# Editing a minibinder against an NADH:ubiquinone oxidoreductase 30 kDa subunit domain-containing protein

Target, from an Anaerolineae bacterium: MSIPSTAENSTVLACDLTAIEMEQREQHIMETKRLFSLVQEARELPDGYALRLPNDTDTILSTAGFIVQERKCCPFIHFALELEAENGPLWLRLTGRDGVKPVLQAEFGEHL

Starting binder, 70 residues: QSIMEKIFEFMDKLVEEHPDYSRLISALILFIIKKGKYETFEEFKKEVEEHMENIKSDEDFLEFVKKFLQ

In silico complex, binder last:
């Protein structure tokens, strides 16, 4: 049995769209673009980015929907959806191990 | 069948043929969807095949990802 030198690097930090059902991929791409167009602020973290979004119901649900699909193709991303108390902002946190920030820049860079 | 449906079917067939390269194939397909100079699915397919001929190792893949990030 050959264990390729890239066994952990074939989980090399790129999203694998084939992990999403084919009939859902175009919708996911479109909804991701729509969600990220709503980003009000991007903060760089040591291990990723935090994105501030409107806290209305539709945006909260869209953020959750994004996570549902995106974690399938990008399981190496740690996702957090935070709703701050007192009608505070919605934060989408995308973090992970070394190398995750270039992937996030490639996927979402125009909004970061 | 739309061009995007043809593209996704093509992507799935490539991954079936090259299961160890699913992330490379996905990244390449998304790159060409975004930046490619195609008008037809046949032109899209040619672009993908040309890039795949140039990506023969994990190091070639990392170089491709670096270009994608620029």

The starting binder engaged the site mainly through two helices. Helix 1 lay against the target's helical residues Leu17, Thr18, Met22, Arg25, Glu26 and Ile29, with binder Phe8 at the center and Asp12 in a salt bridge to target Arg25. Helix 2 hydrogen-bonded to the target backbone around Ala14 and Cys15, and binder Leu69 reached target Ala106.

All structures and outcomes here were computed, with no assay behind them. Each trial edited the incumbent, the best design up to that point, and was compared with it.

## Trial 1: K34Q and K35R

In binder helix 2, Lys34 only grazed target Ala106, and Lys35 had no lasting contact. Introducing K34Q and K35R gave a predicted improvement in binding, and both were carried forward. Gln34 brushed target Glu107, and Arg35 brushed Ala106, Glu107, Gly109 and Glu110. The pose also shifted, bringing binder Asp58, Leu62 and Val65 onto the target, which may have mattered more than these light contacts.

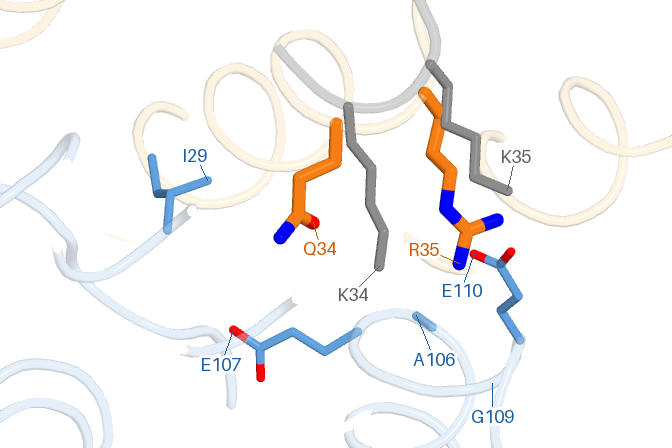
K34Q and K35R near target Ala106, Glu107 and Glu110, with the old binder laid onto the new pose, old side chains gray, new ones orange and target residues blue. Dashes in these pictures mark polar contacts in a single prediction; a bond that most other predictions lack is treated as absent in the text.

## Trial 2: F8L and M11E

In helix 1, Phe8 covered target Met22, Arg25, Glu26 and Ile29, while Met11 met Leu17, Thr18 and Arg25. The F8L/M11E variant's predicted grip was far looser, and it was discarded. It could not be placed reliably on the target. Shrinking the ring and putting a charge beside target Leu17 plausibly disrupted a hydrophobic patch.

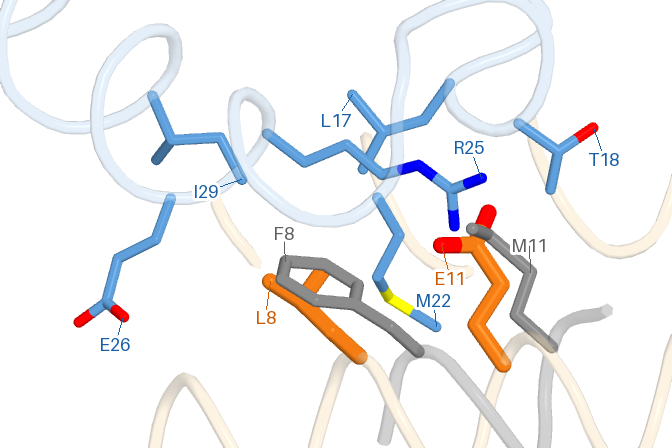
F8L and M11E beside target Leu17, Thr18, Met22, Arg25 and Ile29.

## Trial 3: E9D, R23K and L62A

Binder Glu9 rested on target Met22, and Leu62, in helix 4, on Pro102. Arg23, in helix 2, touched target Val12 and Asp16 and hydrogen-bonded to the backbone of Ala14 and Cys73. With E9D, R23K and L62A, predicted binding went down, so the incumbent stayed. Asp9 only skimmed target Met22, while Lys23 and Ala62 disengaged. All three replacements were shorter and probably lacked the necessary reach.

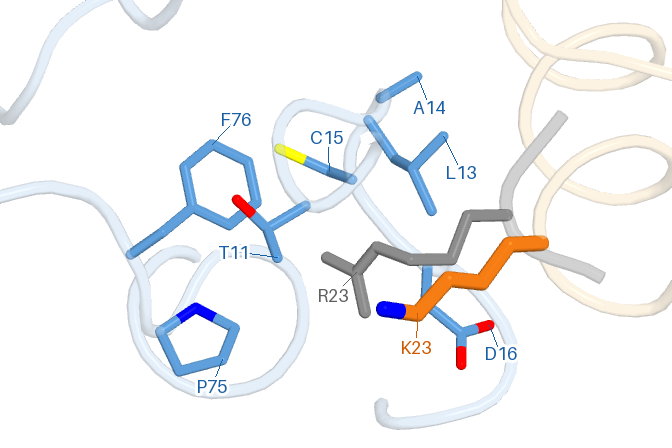
R23K near target Ala14, Cys15 and Asp16.

## Trial 4: L24Y, A27G and Q34Y

Along helix 2, Leu24 contacted target Val12, Ala27 grazed Ala14 and Cys15, and Gln34 grazed Glu107. The L24Y/A27G/Q34Y variant's predicted affinity increased, making it the incumbent. Tyr24 added target Ala14, Gly27 formed a backbone-to-backbone hydrogen bond with Cys15, and Tyr34 lay against Thr32 and Lys33. Binder Arg35 also gained a bond to the backbone of target Gln105. Removing a methyl group may have let the backbones approach while the rings covered more surface.

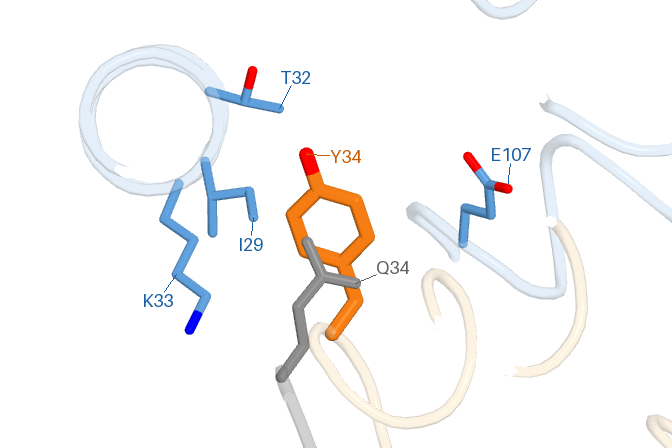
Q34Y near target Ile29, Thr32, Lys33 and Glu107.

## Trial 5: S2K and M11W

Ser2, at the binder's N-terminus, brushed target Glu26, and Met11 contacted Leu17, Thr18 and Arg25. Here S2K and M11W lowered predicted binding sharply and were dropped. Lys2 found no partner. Trp11 kept target Leu17 and Thr18, but binder Ser26 and Leu30 both lost Leu17, suggesting that the bulky indole displaced helix 2.

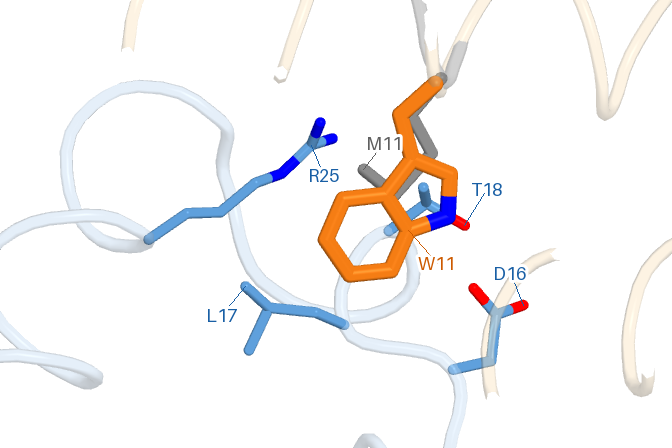
M11W beside target Leu17, Thr18 and Arg25.

## Trial 6: D12N and R35K

Binder Asp12 formed the salt bridge with target Arg25, and Arg35 bonded to the backbone of Gln105 and Ala106. Edited by D12N and R35K, the binder was expected to bind much less strongly, and the incumbent stood. Asn12 held target Arg25 by a hydrogen bond only, while Lys35 touched Ala106 and Glu107 without the backbone bonds. Losing either the charge pair or arginine's multiple hydrogen-bond donors could have been responsible.

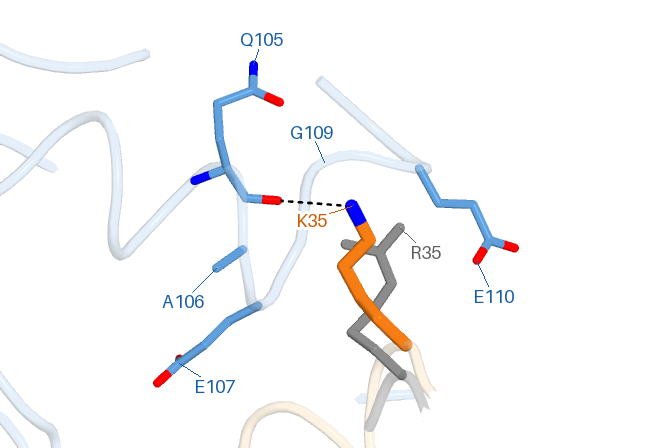
R35K near target Gln105, Ala106, Glu107 and Glu110.

## Trial 7: E5Q and F31V

Glu5, in helix 1, made no persistent contact, and Phe31, in helix 2, sat against target Ala106. Introducing E5Q and F31V improved predicted binding, and both were kept. Gln5 lightly touched target Met22 and Glu26, and Val31 retained Ala106. Binder Tyr34 gained target Phe108, Phe61 gained Leu13, and Val65 gained Pro102. The smaller valine may have allowed closer seating, and glutamine removed a negative charge near target Glu26.

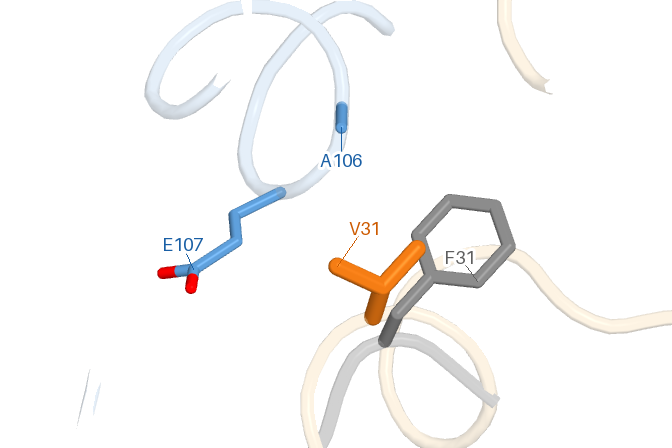
F31V beside target Ala106 and Glu107.

## Trial 8: Y24L and R35K

Binder Tyr24 leaned on target Val12. Arg35 bonded to the backbone of target Gln105 and Ala106 and contacted Glu107 and Glu110. The Y24L/R35K variant's modelled grip was looser, and it was set aside. Leu24 scarcely reached target Val12, and Lys35 kept only Ala106. Both reversions thinned the contacts of helix 2, which probably explained the decline.

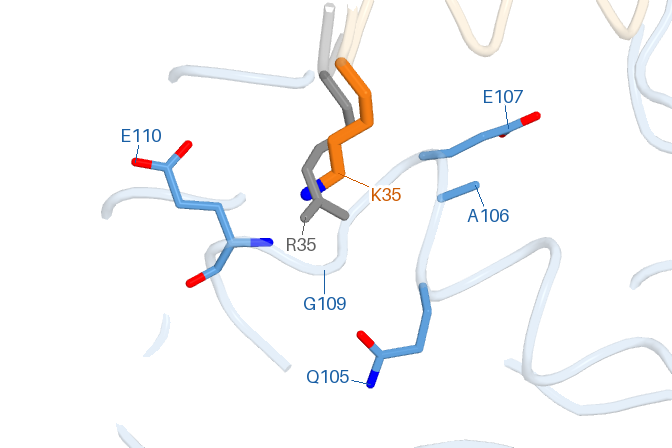
R35K beside target Gln105, Ala106, Glu107 and Glu110.

## Trial 9: M11I, I33S and R35Y

Binder Met11 met target Leu17, Thr18 and Arg25, Ile33 met Ile29, and Arg35 spanned Gln105, Ala106, Glu107 and Glu110. With M11I, I33S and R35Y, predicted binding went down steeply, and none was retained. Ile11 kept target Leu17 and Thr18, Ser33 lost contact, and Tyr35 preserved the backbone bonds but left both glutamates. The loss of hydrophobic cover at 33 and of positive charge at 35 were both plausible causes.

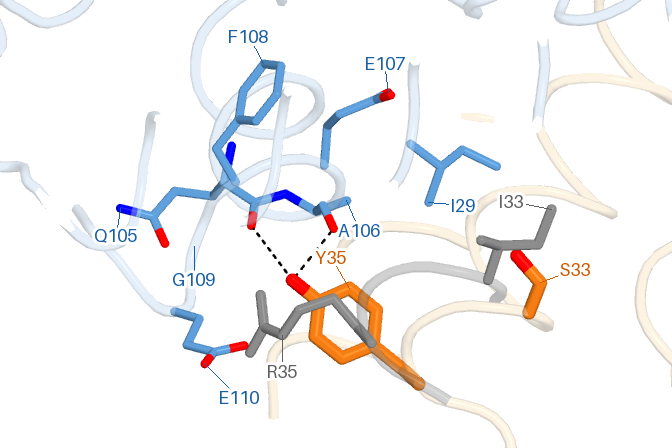
R35Y and I33S near target Ile29, Gln105, Ala106 and Glu110.

## Trial 10: F8P, V31L and L62M

Binder Phe8 covered target Leu17, Met22, Arg25, Glu26 and Ile29, while Val31 touched Ala106 and Leu62 touched Gly99. The F8P/V31L/L62M variant's computed affinity decreased greatly, leaving the incumbent in place. Leu31 and Met62 widened their contacts, but Pro8 retained only target Met22. Proline was the likeliest cause, since it removed the ring and tends to distort helices.

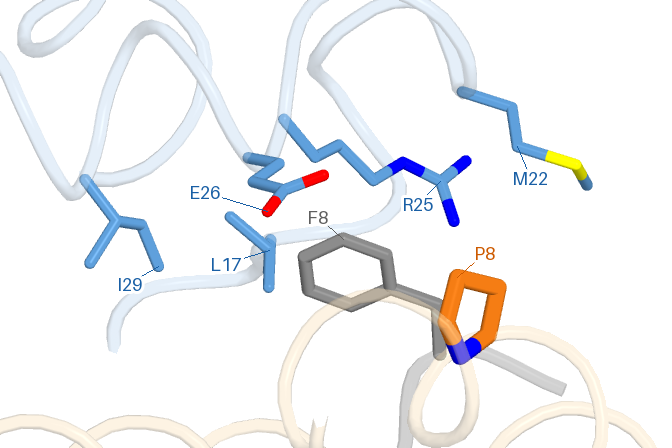
F8P facing target Leu17, Met22, Arg25, Glu26 and Ile29.

## Trial 11: F8Y and F61S

Binder Phe8 occupied the same patch, and Phe61, in helix 4, lay on target Leu13 and Ala14. Here F8Y and F61S lowered predicted binding by a wide margin and were rejected. Tyr8 kept the ring's contacts and added a bond to the backbone of target Glu26, whereas Ser61 touched nothing consistently. Uncovering the target loop may have been costly, as may burying a hydroxyl at position 8.

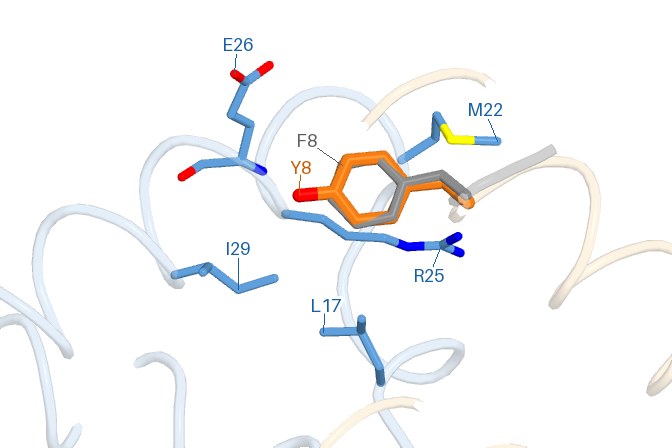
F8Y facing target Met22, Arg25, Glu26 and Ile29.

## Trial 12: Q5S, F8Y, I33M and R35H

Binder Gln5 skimmed target Met22 and Glu26 beside the Phe8 patch, Ile33 met Ile29, and Arg35 spanned Gln105, Ala106, Glu107 and Glu110. Edited by Q5S, F8Y, I33M and R35H, the binder was predicted to bind far less strongly, and the incumbent remained. Ser5 disengaged, Tyr8 bonded to target Glu26 but lost Met22, Met33 only brushed Leu17 and Ile29, and His35 kept just a backbone bond to Ala106. The damage appeared to be spread across both helices.

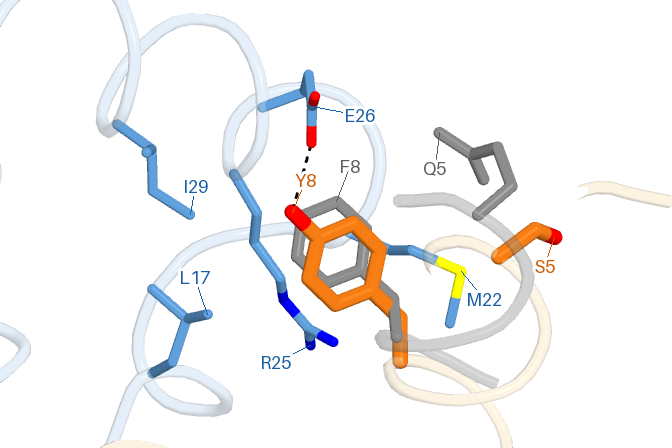
F8Y and Q5S near target Met22, Arg25, Glu26 and Ile29.

## Trial 13: Q5R, L30H, Y34N and R35H

Binder Gln5 and Arg35 were placed as before. Leu30, in helix 2, contacted target Cys15, Leu17 and Glu107, and Tyr34 bridged Ile29, Thr32, Lys33, Glu107 and Phe108. Introducing Q5R, L30H, Y34N and R35H gave a predicted decline in binding, and the set was dropped. Arg5 settled on target Met22 and His30 added a bond to Glu107, but Asn34 and His35 made only glancing contact around Ala106. Weakening the end of helix 2 apparently outweighed the gains.

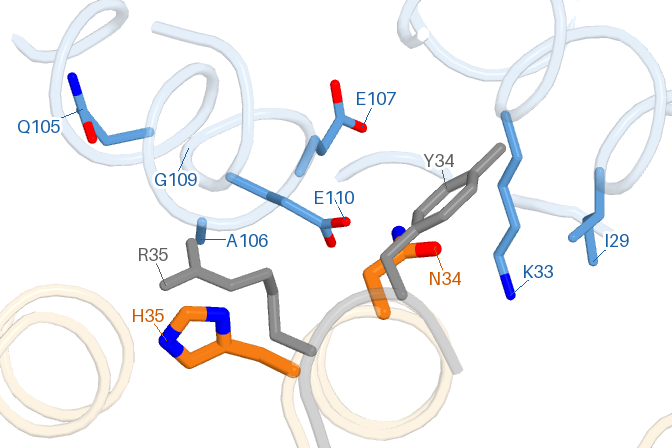
Y34N and R35H near target Ile29, Lys33, Ala106 and Glu107.

## Trial 14: D20E and V65F

Asp20, in a binder loop, had no regular partner, and Val65, in helix 4, touched target Pro102 and Ala106. The D20E/V65F variant's predicted grip was tighter, and it became the incumbent. Glu20 stayed clear, while Phe65 added target Val103. Binder Phe61 and Leu62 reached target Val12, although Arg23 lost several contacts. Fuller coverage of a nonpolar patch was the likely reason, though V65F was not tested alone.

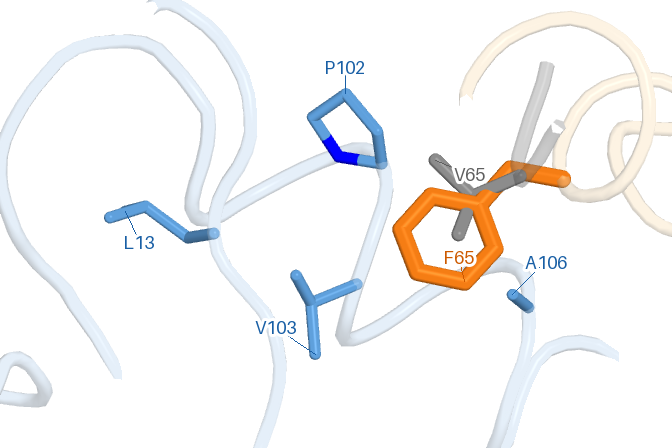
V65F beside target Pro102, Val103 and Ala106.

## Trial 15: L30F and D58L

Binder Leu30 contacted target Cys15, Leu17 and Glu107, and Asp58, in helix 4, contacted Val12. With L30F and D58L, predicted binding went down, and neither was kept. Phe30 exchanged target Glu107 for Cys73, Leu58 disengaged, and binder Arg35 lost its bonds to the target backbone. The ring may have been too bulky to let helix 2 seat fully.

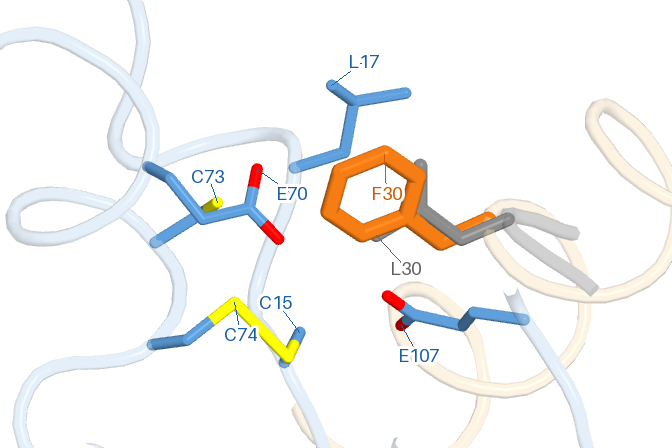
L30F near target Cys15, Leu17, Cys73 and Glu107.

## Trial 16: S2Q, D12Y, G27K and F68E

Binder Ser2 hydrogen-bonded to target Glu26, Asp12 paired with Arg25, Gly27 lay close to Ala14 and Cys15, and Phe68, in helix 4, grazed Gln105 and Ala106. The S2Q/D12Y/G27K/F68E variant's predicted affinity decreased drastically, and it was discarded. No dependable binding arrangement emerged. Removing the salt bridge and forcing lysine into glycine's narrow space were plausible causes.

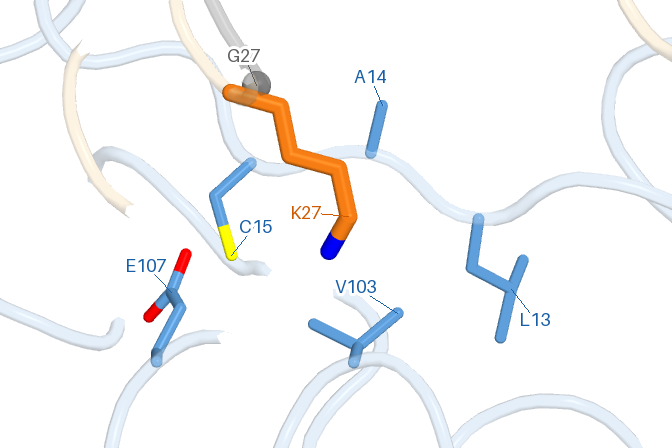
G27K near target Leu13, Ala14, Cys15 and Glu107.

## Trial 17: E9F, M11L, L30Q and L69R

Binder Glu9 brushed target Met22, Met11 touched Leu17 and Thr18, Leu30 met Cys15, Leu17 and Glu107, and Leu69, in the C-terminal loop, met Gln105. Here E9F, M11L, L30Q and L69R raised predicted binding, and all were carried forward. Phe9 rested firmly on target Met22, while Leu11 and Arg69 kept their predecessors' partners. Gln30 retained target Glu107 and bonded to the backbone of Leu17, as binder Ser26 lost its own bond there. The ring on methionine and the well-placed amide may both have contributed.

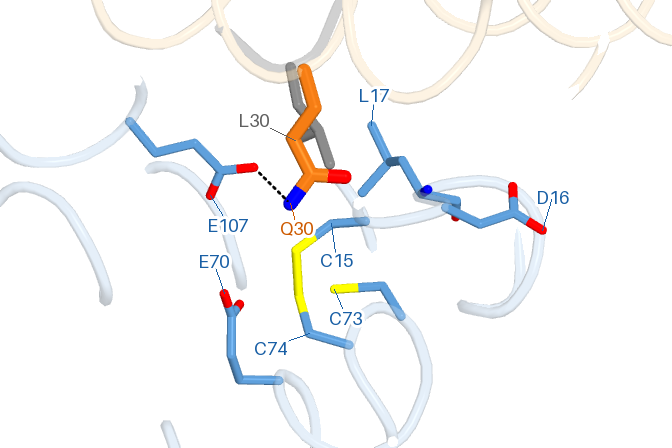
L30Q near target Cys15, Leu17 and Glu107.

## Trial 18: F9K and R35K

Binder Phe9 covered target Met22. Arg35 bonded to the backbone of target Gln105 and Ala106, touched Glu107, and now formed a salt bridge with Glu110. Edited by F9K and R35K, the binder was expected to bind much less strongly, and the incumbent stood. Lys9 left the target, and Lys35 kept the backbone bonds but lost Glu110. Uncovering Met22 and breaking the salt bridge probably both counted.

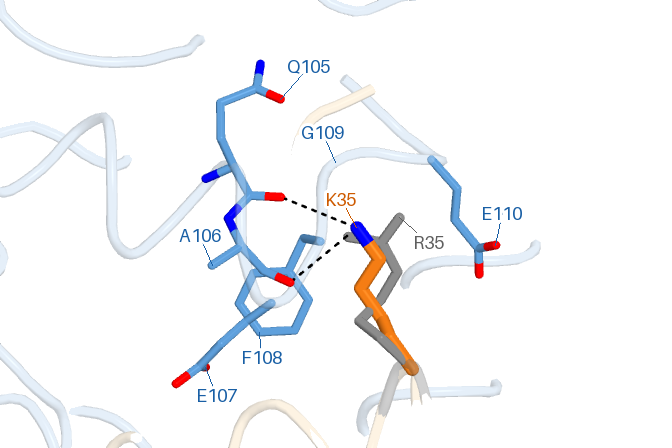
R35K among target Gln105, Ala106, Glu107 and Glu110.

## The final design

The best design came from trial 17 and also carried the surviving edits of trials 1, 4, 7 and 14. Its predicted binding was far better than the starting binder's, and its interface was modelled with confidence.

Final binder: QSIMQKIFFFLDKLVEEHPEYSRYISGLIQVIIYRGKYETFEEFKKEVEEHMENIKSDEDFLEFFKKFRQ

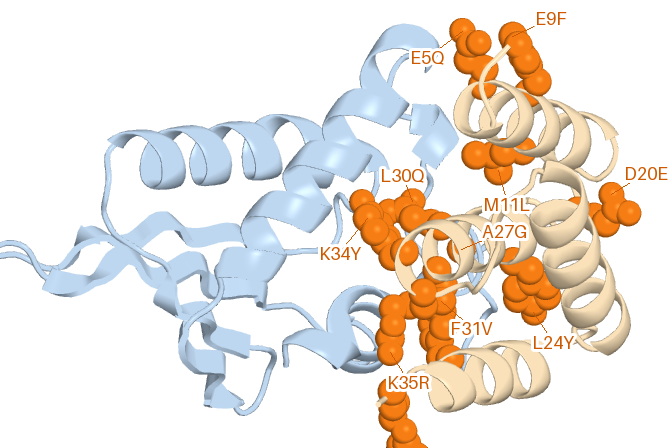
The whole final complex, with the target pale blue, the binder pale orange and side chains that differ from the start as orange spheres.

## What the predictions favored

Because edits always came in groups, each preference was an inference. On binder helix 1, the predictions favored Phe8 over target Leu17, Met22, Arg25, Glu26 and Ile29, a second phenylalanine at 9 on Met22, and Asp12 paired with Arg25. Position 11 suited leucine or methionine.

On helix 2, they favored Arg23 and Ser26 bonding to the target loop's backbone, tyrosine at 24 near that loop, glycine at 27 for close approach to Cys15, and glutamine at 30 for the backbone of Leu17. Binder Val31 covered target Ala106, Ile33 covered Ile29, and Tyr34 extended to Phe108. Position 35 called for arginine, which engaged both the target backbone and Glu110. On helix 4, aromatic rings were favored at 61, over target Val12 and Ala14, and at 65, over Pro102, Val103 and Ala106.

The predictions argued against replacing binder Phe8, Asp12 or Arg35, even with close relatives, as every variant that did so fared worse. They also disfavored glutamate, tryptophan or isoleucine at 11, a long side chain at 27, rings at 30, and small polar residues at 33, 34 or 61.